Scientist: The target is a CHY-type domain-containing protein: MPKVYGATVDKETRCIHYHTPYDIIAIKFKCCEKYYPCFKCHNESEKHRPKRWHSDEFQVNAIMCGVCGHEMSIETYMMSEACPECDAHFNNRCKFHYHHYFEI

The starting binder is an antibody Fv: VH: EVQLVQSGAEVKKPGSSVKVSCKASGGTFSDSIISWVRQAPGQGLEWMGGIFLIYGETNYAQKFQGRVTITADESTSTAYMELSSLRSEDTAVYYCARKDIRRINLPISWGQGTLVTVSS VL: NFMLTQPHSVSESPGKTVTISCTRSSGSIGIRSVYWYQQRPGSAPTTVIYRNNQRPSGVPDRFSGSIDSSSNSASLTISGLKTEDEADYYCQSRDGTGRIVVFGGGTKLTVL

Backbone model:
């Protein structure tokens, strides 16, 4: 399981900002290639300007399920409501934050 | 390895209810996704519903919505399926099946099946 | 919702290879893991393939699973057929929400 940076509160990548049972995703940031639970964790920990993934990069495995450690592409994540491998539910409200991570 | 042991065969009258149990041994019960699947004589497998123990969330196939209730007792590591308003076409073998939400390299475990016969 | 369509029956001679298809009617076959179950007469199902192409311990390596995105299907392939492989085979996957389970209609394999 890759290292997850930021203000995590459990082993399943929940953080101080987002910690409902459904907040189980970590995102690899294009700018530093580190996994963070959310954009707030990244921006509070890093001094560099965040960079978003371009739509032609959505095949990159930049999403990790914190429950089982499965890494998936951005495209697969955006098309899914639950982890493809363990079936743990994603937080459906995360789509309103996609613009922090992805150029859509 | 997780083993699933189901309750014994039952004979029921039309209009009554049946509650089938599924006791898990081994593994971490709270990590279970448990499905209930039935098989009428000579027919295929039909999913009825399931429970995600980590969320306490149940989901039902539309066909059974309103007649099936799935519950679990974590203290006894046992899941239950109750089917109400029984009809003769509910005669089937009822299976429980378990997936581990955290240990994805483990296969689905199946119970031995419970025959429920509905006859007048 | 969607359907998983399997052939009703397949047959092949001992020592030969058989492939059982499982075609998904809507949504991508590749988004959700596909499972394969073997059911011998009078017995509970057992898992022969999980997560598309993984074999449980004790399942012979002549059993294999694959995904074909172009036909939107999964396949179970059994090589070196033995008479003990004669059984019903079911594929299974979940819908896009991960909450609803769908089984294929089942395939009766006869080994002649």
């Amino acid at each position: 399981m890759p290292k997850v940076y930021g203000a995590t509160v459990d082993k399943e990548t929940r953080c101080i900002h987002y910690h409902t049972p459904y907040d189980i995703i970590a995102i690899k940031f294009k700018c530093c290639e580190k996994y963070y639970p959310c954009f707030k964790c990244h921006n509070e920990s890093e001094k560099h300007r965040p960079k978003r993934w371009h739509s032609d990069e959505f095949q990159v495995n930049a999403i990790m399920c914190g429950v089982c450690g499965h890494e998936m592409s951005i495209e697969t994540y955006m098309m899914s409501e639950a982890c493809p491998e363990c079936d743990a539910h994603f937080n459906n409200r995360c789509k309103f934050h996609y613009h922090h991570y992805f150029e859509i | 390895e997780v083993q699933l042991v189901q309750s014994g065969a039952e004979v029921k009258k039309p209009g009554s209810s049946v509650k089938v149990s599924c006791k898990a041994s081994g593994g971490t019960f709270s990590d279970s996704i448990i499905s209930w699947v039935r098989q009428a004589p000579g027919q295929g497998l039909e999913w009825m519903g399931g429970i995600f123990l980590i969320y306490g969330e149940t989901n039902y196939a539309q066909k059974f919505q309103g007649r099936v209730t799935i519950t679990a007792d974590e203290s006894t590591s046992t899941a239950y399926m109750e089917l109400s308003s029984l009809r003769s076409e509910d005669t089937a073998v009822y299976y429980c099946a378990r997936k581990d939400i955290r240990r994805i390299n483990l296969p689905i475990s199946w119970g031995q099946g419970t025959l429920v016969t509905v006859s007048s | 919702n969607f359907m998983l369509t399997q052939p009703h029956s397949v047959s092949e001679s001992p020592g030969k290879t058989v492939t059982i298809s499982c075609t998904r009617s809507s949504g991508s076959i590749g988004i959700r893991s596909v499972y394969w179950y073997q059911q011998r007469p009078g017995s509970a199902p057992t898992t022969v393939i999980y997560r598309n192409n993984q074999r449980p311990s004790g399942v012979p390596d002549r059993f294999s699973g694959s995904i074909d995105s172009s036909s939107n299907s999964a396949s179970l392939t059994i090589s070196g057929l033995k008479t003990e492989d004669e059984a019903d085979y079911y594929c299974q996957s979940r819908d896009g929400t991960g909450r609803i389970v769908v089984f294929g209609g089942g395939t009766k394999l006869t080994v002649l």

Where do they meet?

Colleague: Mostly along an acidic target loop, E81 to H89. With heavy (HC) and light (LC) chains each numbered sequentially, HC K99, LC R32 and LC R94 form salt bridges with target D87, LC R51 with target E85, and HC R102 with the outlying target E12. HC F52 and Y55 lie against target H89. All structures and binding effects here are computed, not measured.

Scientist: With that design as the template, what does LC R32F+R51Y+G98N do?

Colleague: Predicted binding is weaker. Aromatic rings replace the arginines paired with target D87 and E85, while LC G98 only grazed the loop. Lost charge is a plausible cause, but the variant's pose is uncertain.

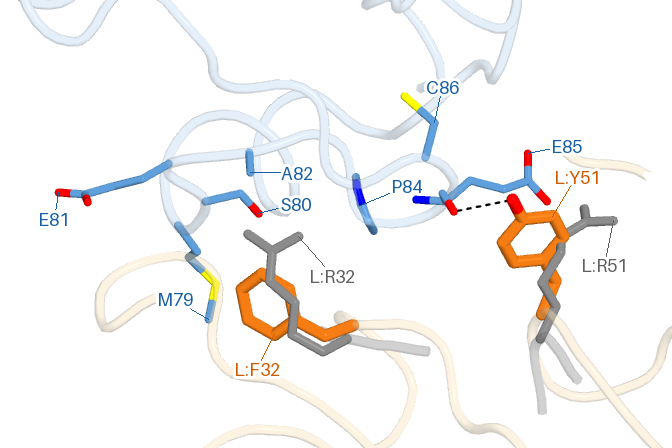
LC R32F and R51Y near target A82, P84 and E85, with old side chains gray, new ones orange and target residues blue. Only one of the repeated predictions is pictured each time, with dashes for its possible hydrogen bonds; the text goes by what most predictions agree on, which may be fewer bonds.

Scientist: What about HC I33V+K99R with LC R99G?

Colleague: That is computed to be unfavorable. HC I33 brushed target D87, HC K99 held it by charge, and LC R99 hydrogen-bonded to target H89. Glycine cannot supply that side-chain bond, though no reliable structure shows what changes.

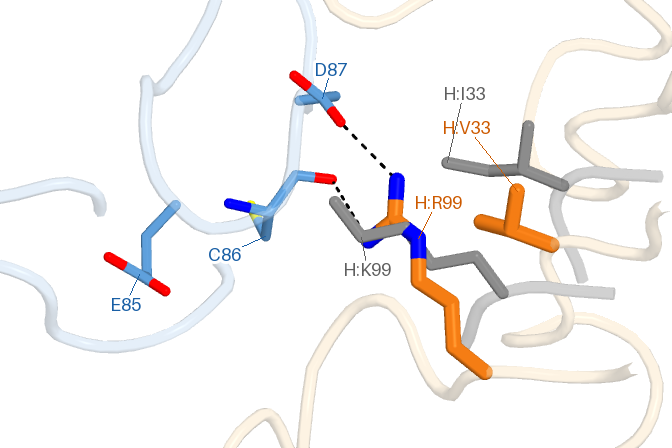
HC K99R and I33V beside target E85, C86 and D87.

Scientist: And HC F52Y+L106I with LC G96S?

Colleague: Predicted affinity increases, and this becomes the template. HC Y52 keeps the ring contacts with target D87 and H89, and its hydroxyl adds a hydrogen bond to the D87 backbone. LC S96 forms a backbone-to-backbone bond with target E81, which glycine scarcely reached, and HC E57 now rests against target H89. Neither residue at HC 106 makes steady contact. The new bonds probably help, but no substitution is isolated.

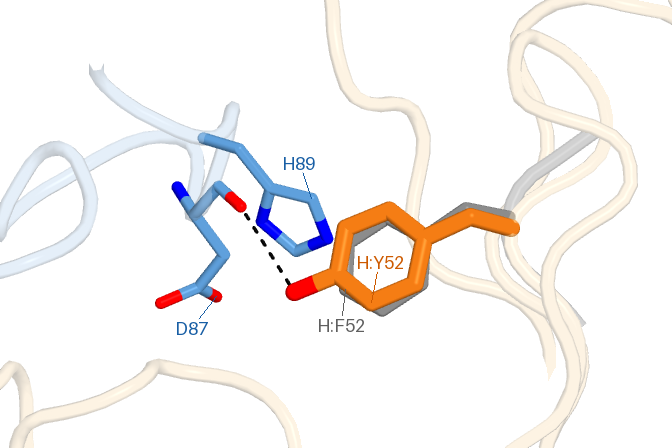
HC F52Y with target D87 and H89.

Scientist: How does HC I33W fare?

Colleague: Predicted binding is much weaker. Isoleucine only skimmed target C86 and D87. Tryptophan cannot be placed reliably, but its bulky rings may crowd the loop.

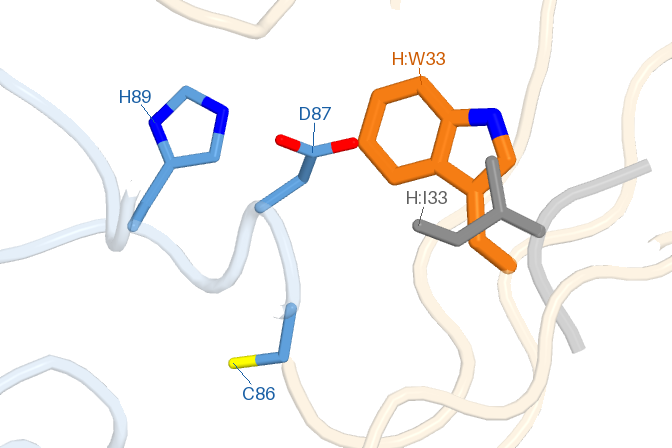
HC I33W near target C86, D87 and H89.

Scientist: What happens with HC Y52F+I104G and LC R32Y?

Colleague: Predicted affinity decreases sharply. This removes the hydroxyl and one charge engaging target D87, plus the HC I104 side chain that lay against target C68, E85 and C86. Any of these losses could matter, and the new arrangement is unresolved.

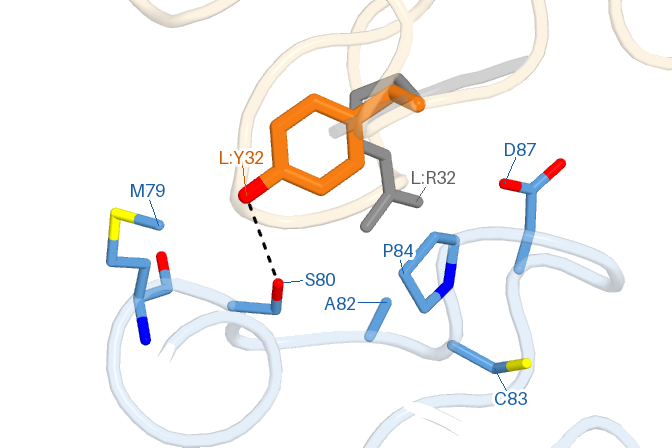
LC R32Y alongside target A82, C83, P84 and D87.

Scientist: And HC I33G+Y55F with LC R32M?

Colleague: It is computed to be strongly unfavorable, with no dependable pose. HC Y55 touched target Y22 and bonded to the H89 backbone; phenylalanine keeps the ring but lacks the hydroxyl. Methionine cannot form the salt bridge with target D87, and glycine removes a side chain beside it.

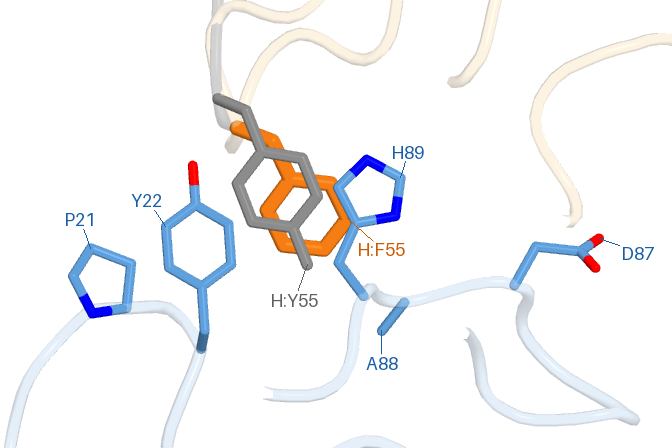
HC Y55F, laid onto the template's pose, near target Y22 and H89.

Scientist: What comes of HC K99R+R102T with LC I31V?

Colleague: A large decrease in predicted affinity. HC K99 engaged target E85, C86 and D87, HC R102 paired with target E12, and LC I31 touched target M79. The new contacts are unknown, but arginine may fit differently, threonine lacks the charge, and valine has less reach.

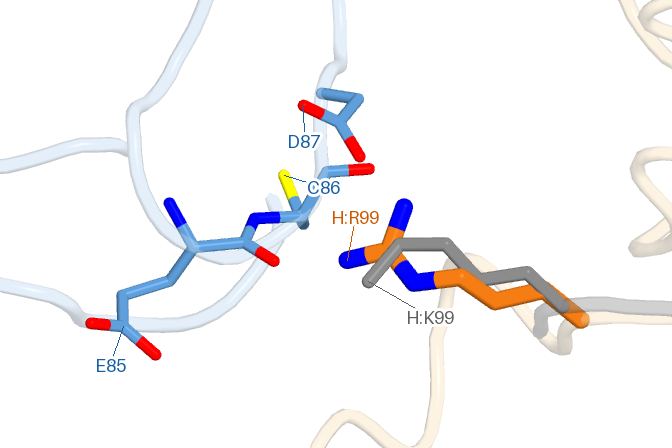
HC K99R, overlaid on the template's pose, with target E85, C86 and D87.

Scientist: How about HC Y52R with LC T97Y+R99Y?

Colleague: Predicted binding is far weaker. HC Y52 and LC R99 both met target H89, and LC T97 sat against target E81. Exchanging ring and charge around the histidine may spoil the fit, though the complex is too uncertain to tell.

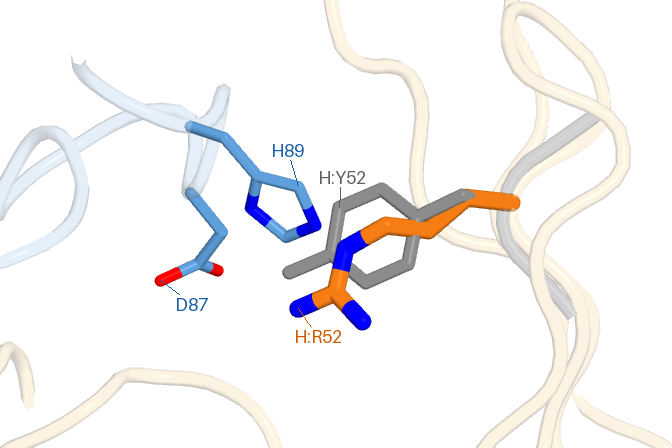
HC Y52R, placed on the template's pose, beside target D87 and H89.

Scientist: What does LC R99L do alone?

Colleague: It is computed to be highly unfavorable. Arginine lay against target H89 and hydrogen-bonded to it, whereas leucine's placement is unclear. Glycine and tyrosine also appeared here in unfavorable trials, suggesting that arginine's long, charged side chain suits this spot.

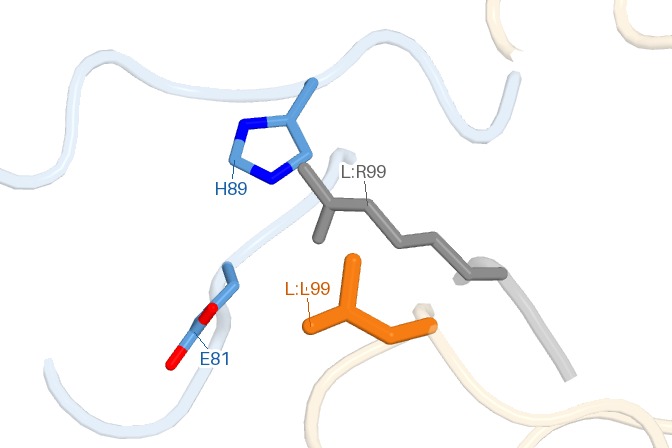
LC R99L with target E81 and H89.

Scientist: And LC N52S?

Colleague: Predicted binding is stronger, so serine joins the template. Neither residue at this CDR-L2 position touches the target consistently, and the contacts do not explain the gain.

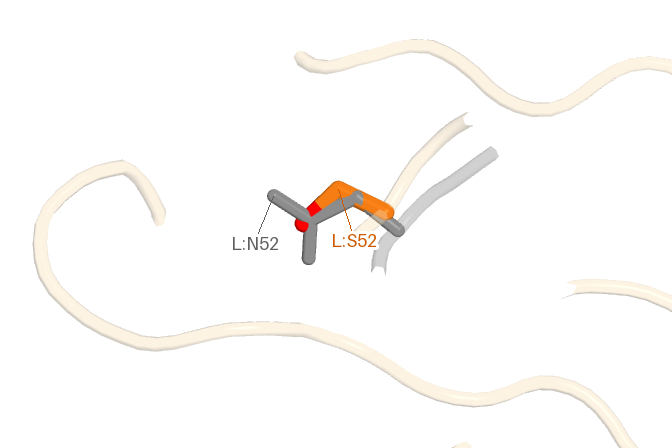
LC N52S, with no target residue close enough to draw.

Scientist: What about HC I33V+R102N with LC S33D?

Colleague: Predicted affinity decreases greatly. LC S33 hydrogen-bonded to target E85 and the P84 backbone, so aspartate may be repelled by that glutamate. The salt bridge to target E12 also loses its arginine, and valine trims a marginal contact. No trustworthy pose separates these effects.

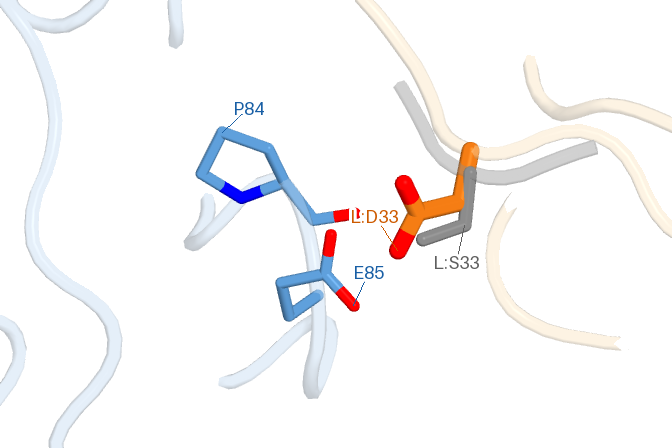
LC S33D, superimposed on the template's pose, near target P84 and E85.

Scientist: How does LC I31F+R32I+S96K turn out?

Colleague: It has much weaker predicted binding. LC I31 nestled against target T76 and M79, LC R32 paired with target D87, and LC S96 bonded to the target E81 backbone. Added bulk or the missing salt bridge could be responsible, but the geometry is undetermined.

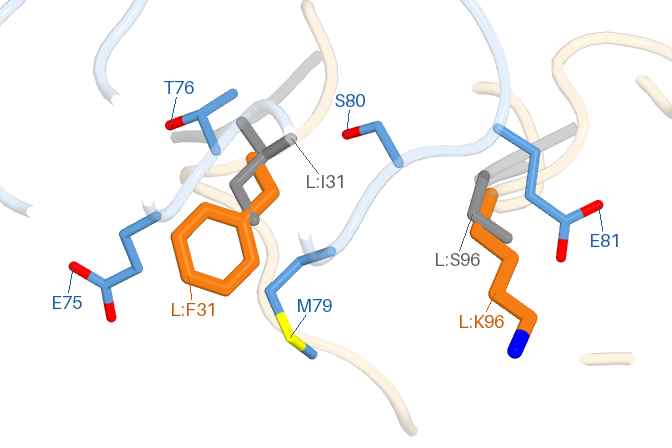
LC I31F and S96K near target T76, M79 and E81.

Scientist: And HC R102K with LC T97H+G98H?

Colleague: This trial is computed to be very unfavorable. Lysine keeps the charge that paired with target E12, though with shorter reach. The histidines replace small residues that lightly touched target A82 and its neighbors, so crowding is possible, but there is no firm pose to confirm it.

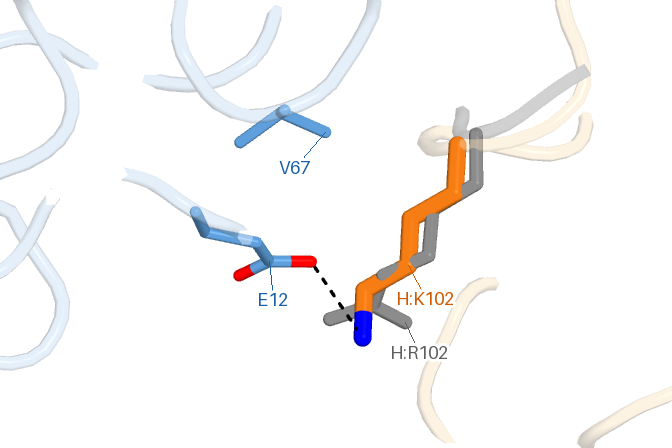
HC R102K with target E12 and V67.

Scientist: What happens with HC Y52F+I104G and LC I100L?

Colleague: Predicted affinity decreases steeply, and the binding mode is unclear. LC I100 had no lasting target contact, so suspicion falls on losing the hydroxyl bond to target D87 and the packing around target C68. Both trials containing this HC pair fare badly, but neither separates its members.

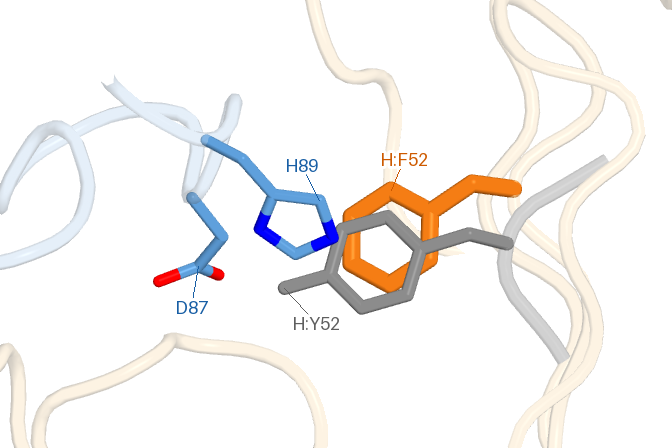
HC Y52F beside target D87 and H89.

Scientist: What does LC R32M do by itself?

Colleague: Predicted binding is weaker. Arginine hydrogen-bonded to the backbone of target A82 and C83, leaned on A82 and formed a salt bridge with D87. Methionine instead lies against target P84, a nonpolar contact that apparently does not repay those losses.

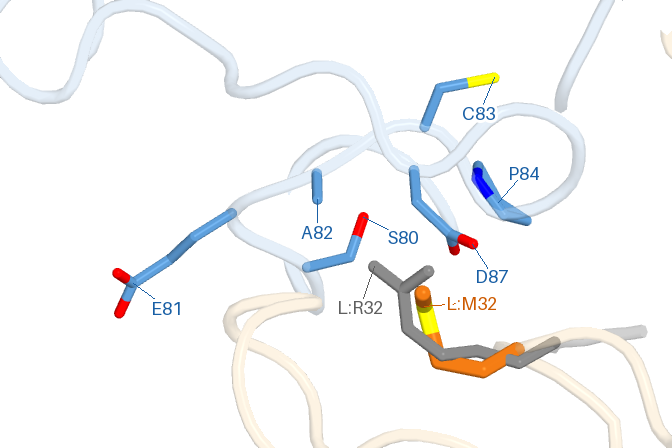
LC R32M near target A82, C83, P84 and D87.

Scientist: And HC I33K+G56D with LC R32M?

Colleague: That is computed to be favorable and becomes the template. LC M32 again trades arginine's contacts for target P84, but HC K33 now packs against target D87 and forms a salt bridge, where isoleucine hardly reached. HC Y52 shifts its backbone bonding from target D87 to C86 and A88, and its packing from H89 to A88, while HC K99 stops resting on target C86. HC D56, like glycine, makes no steady contact. Since LC R32M alone is unfavorable, the HC pair appears to compensate, probably through lysine restoring charge at target D87, although HC G56D may contribute.

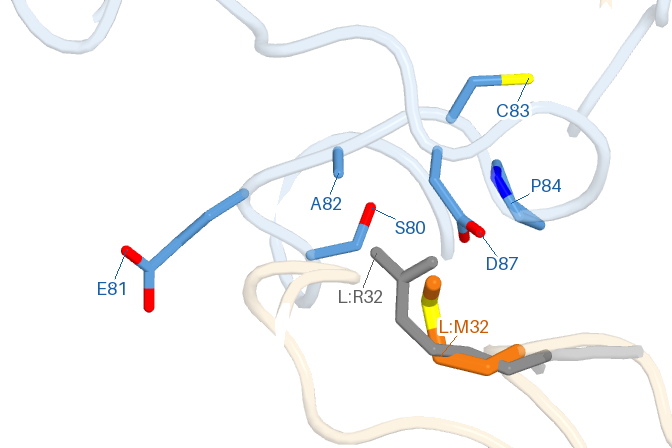
LC R32M with target A82, C83, P84 and D87.

Scientist: Which design is best overall?

Colleague: That one, with far stronger predicted binding than the start and a moderately confident interface. It carries HC I33K+F52Y+G56D+L106I and LC R32M+N52S+G96S: VH: EVQLVQSGAEVKKPGSSVKVSCKASGGTFSDSKISWVRQAPGQGLEWMGGIYLIYDETNYAQKFQGRVTITADESTSTAYMELSSLRSEDTAVYYCARKDIRRINIPISWGQGTLVTVSS VL: NFMLTQPHSVSESPGKTVTISCTRSSGSIGIMSVYWYQQRPGSAPTTVIYRSNQRPSGVPDRFSGSIDSSSNSASLTISGLKTEDEADYYCQSRDSTGRIVVFGGGTKLTVL

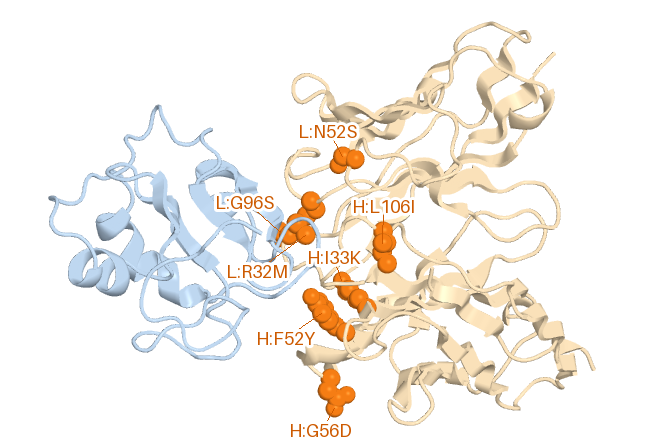
The whole final complex, with the target pale blue, the binder pale orange and side chains that differ from the start as orange spheres.

Scientist: So what does this target want from a binder?

Colleague: The predictions favor positive side chains meeting its acids: HC K33, HC K99 and LC R94 at target D87, LC R51 at target E85, and HC R102 at target E12. They also favor hydrogen bonds to the loop's backbone, from tyrosines at HC 52 and 55 and small serines at LC 33 and 96. LC 99 does best as arginine against target H89. Nonpolar side chains complete the interface, with HC I104 on target C68 and H70, LC I31 on target T76 and M79, and LC M32 on target P84.

The clearest things to avoid are tryptophan at HC 33, leucine at LC 99, and giving up LC R32 without another partner for target D87. Combined trials also argue, less directly, against stripping the tyrosine hydroxyls, shrinking HC I104 to glycine or placing an acid beside target E85.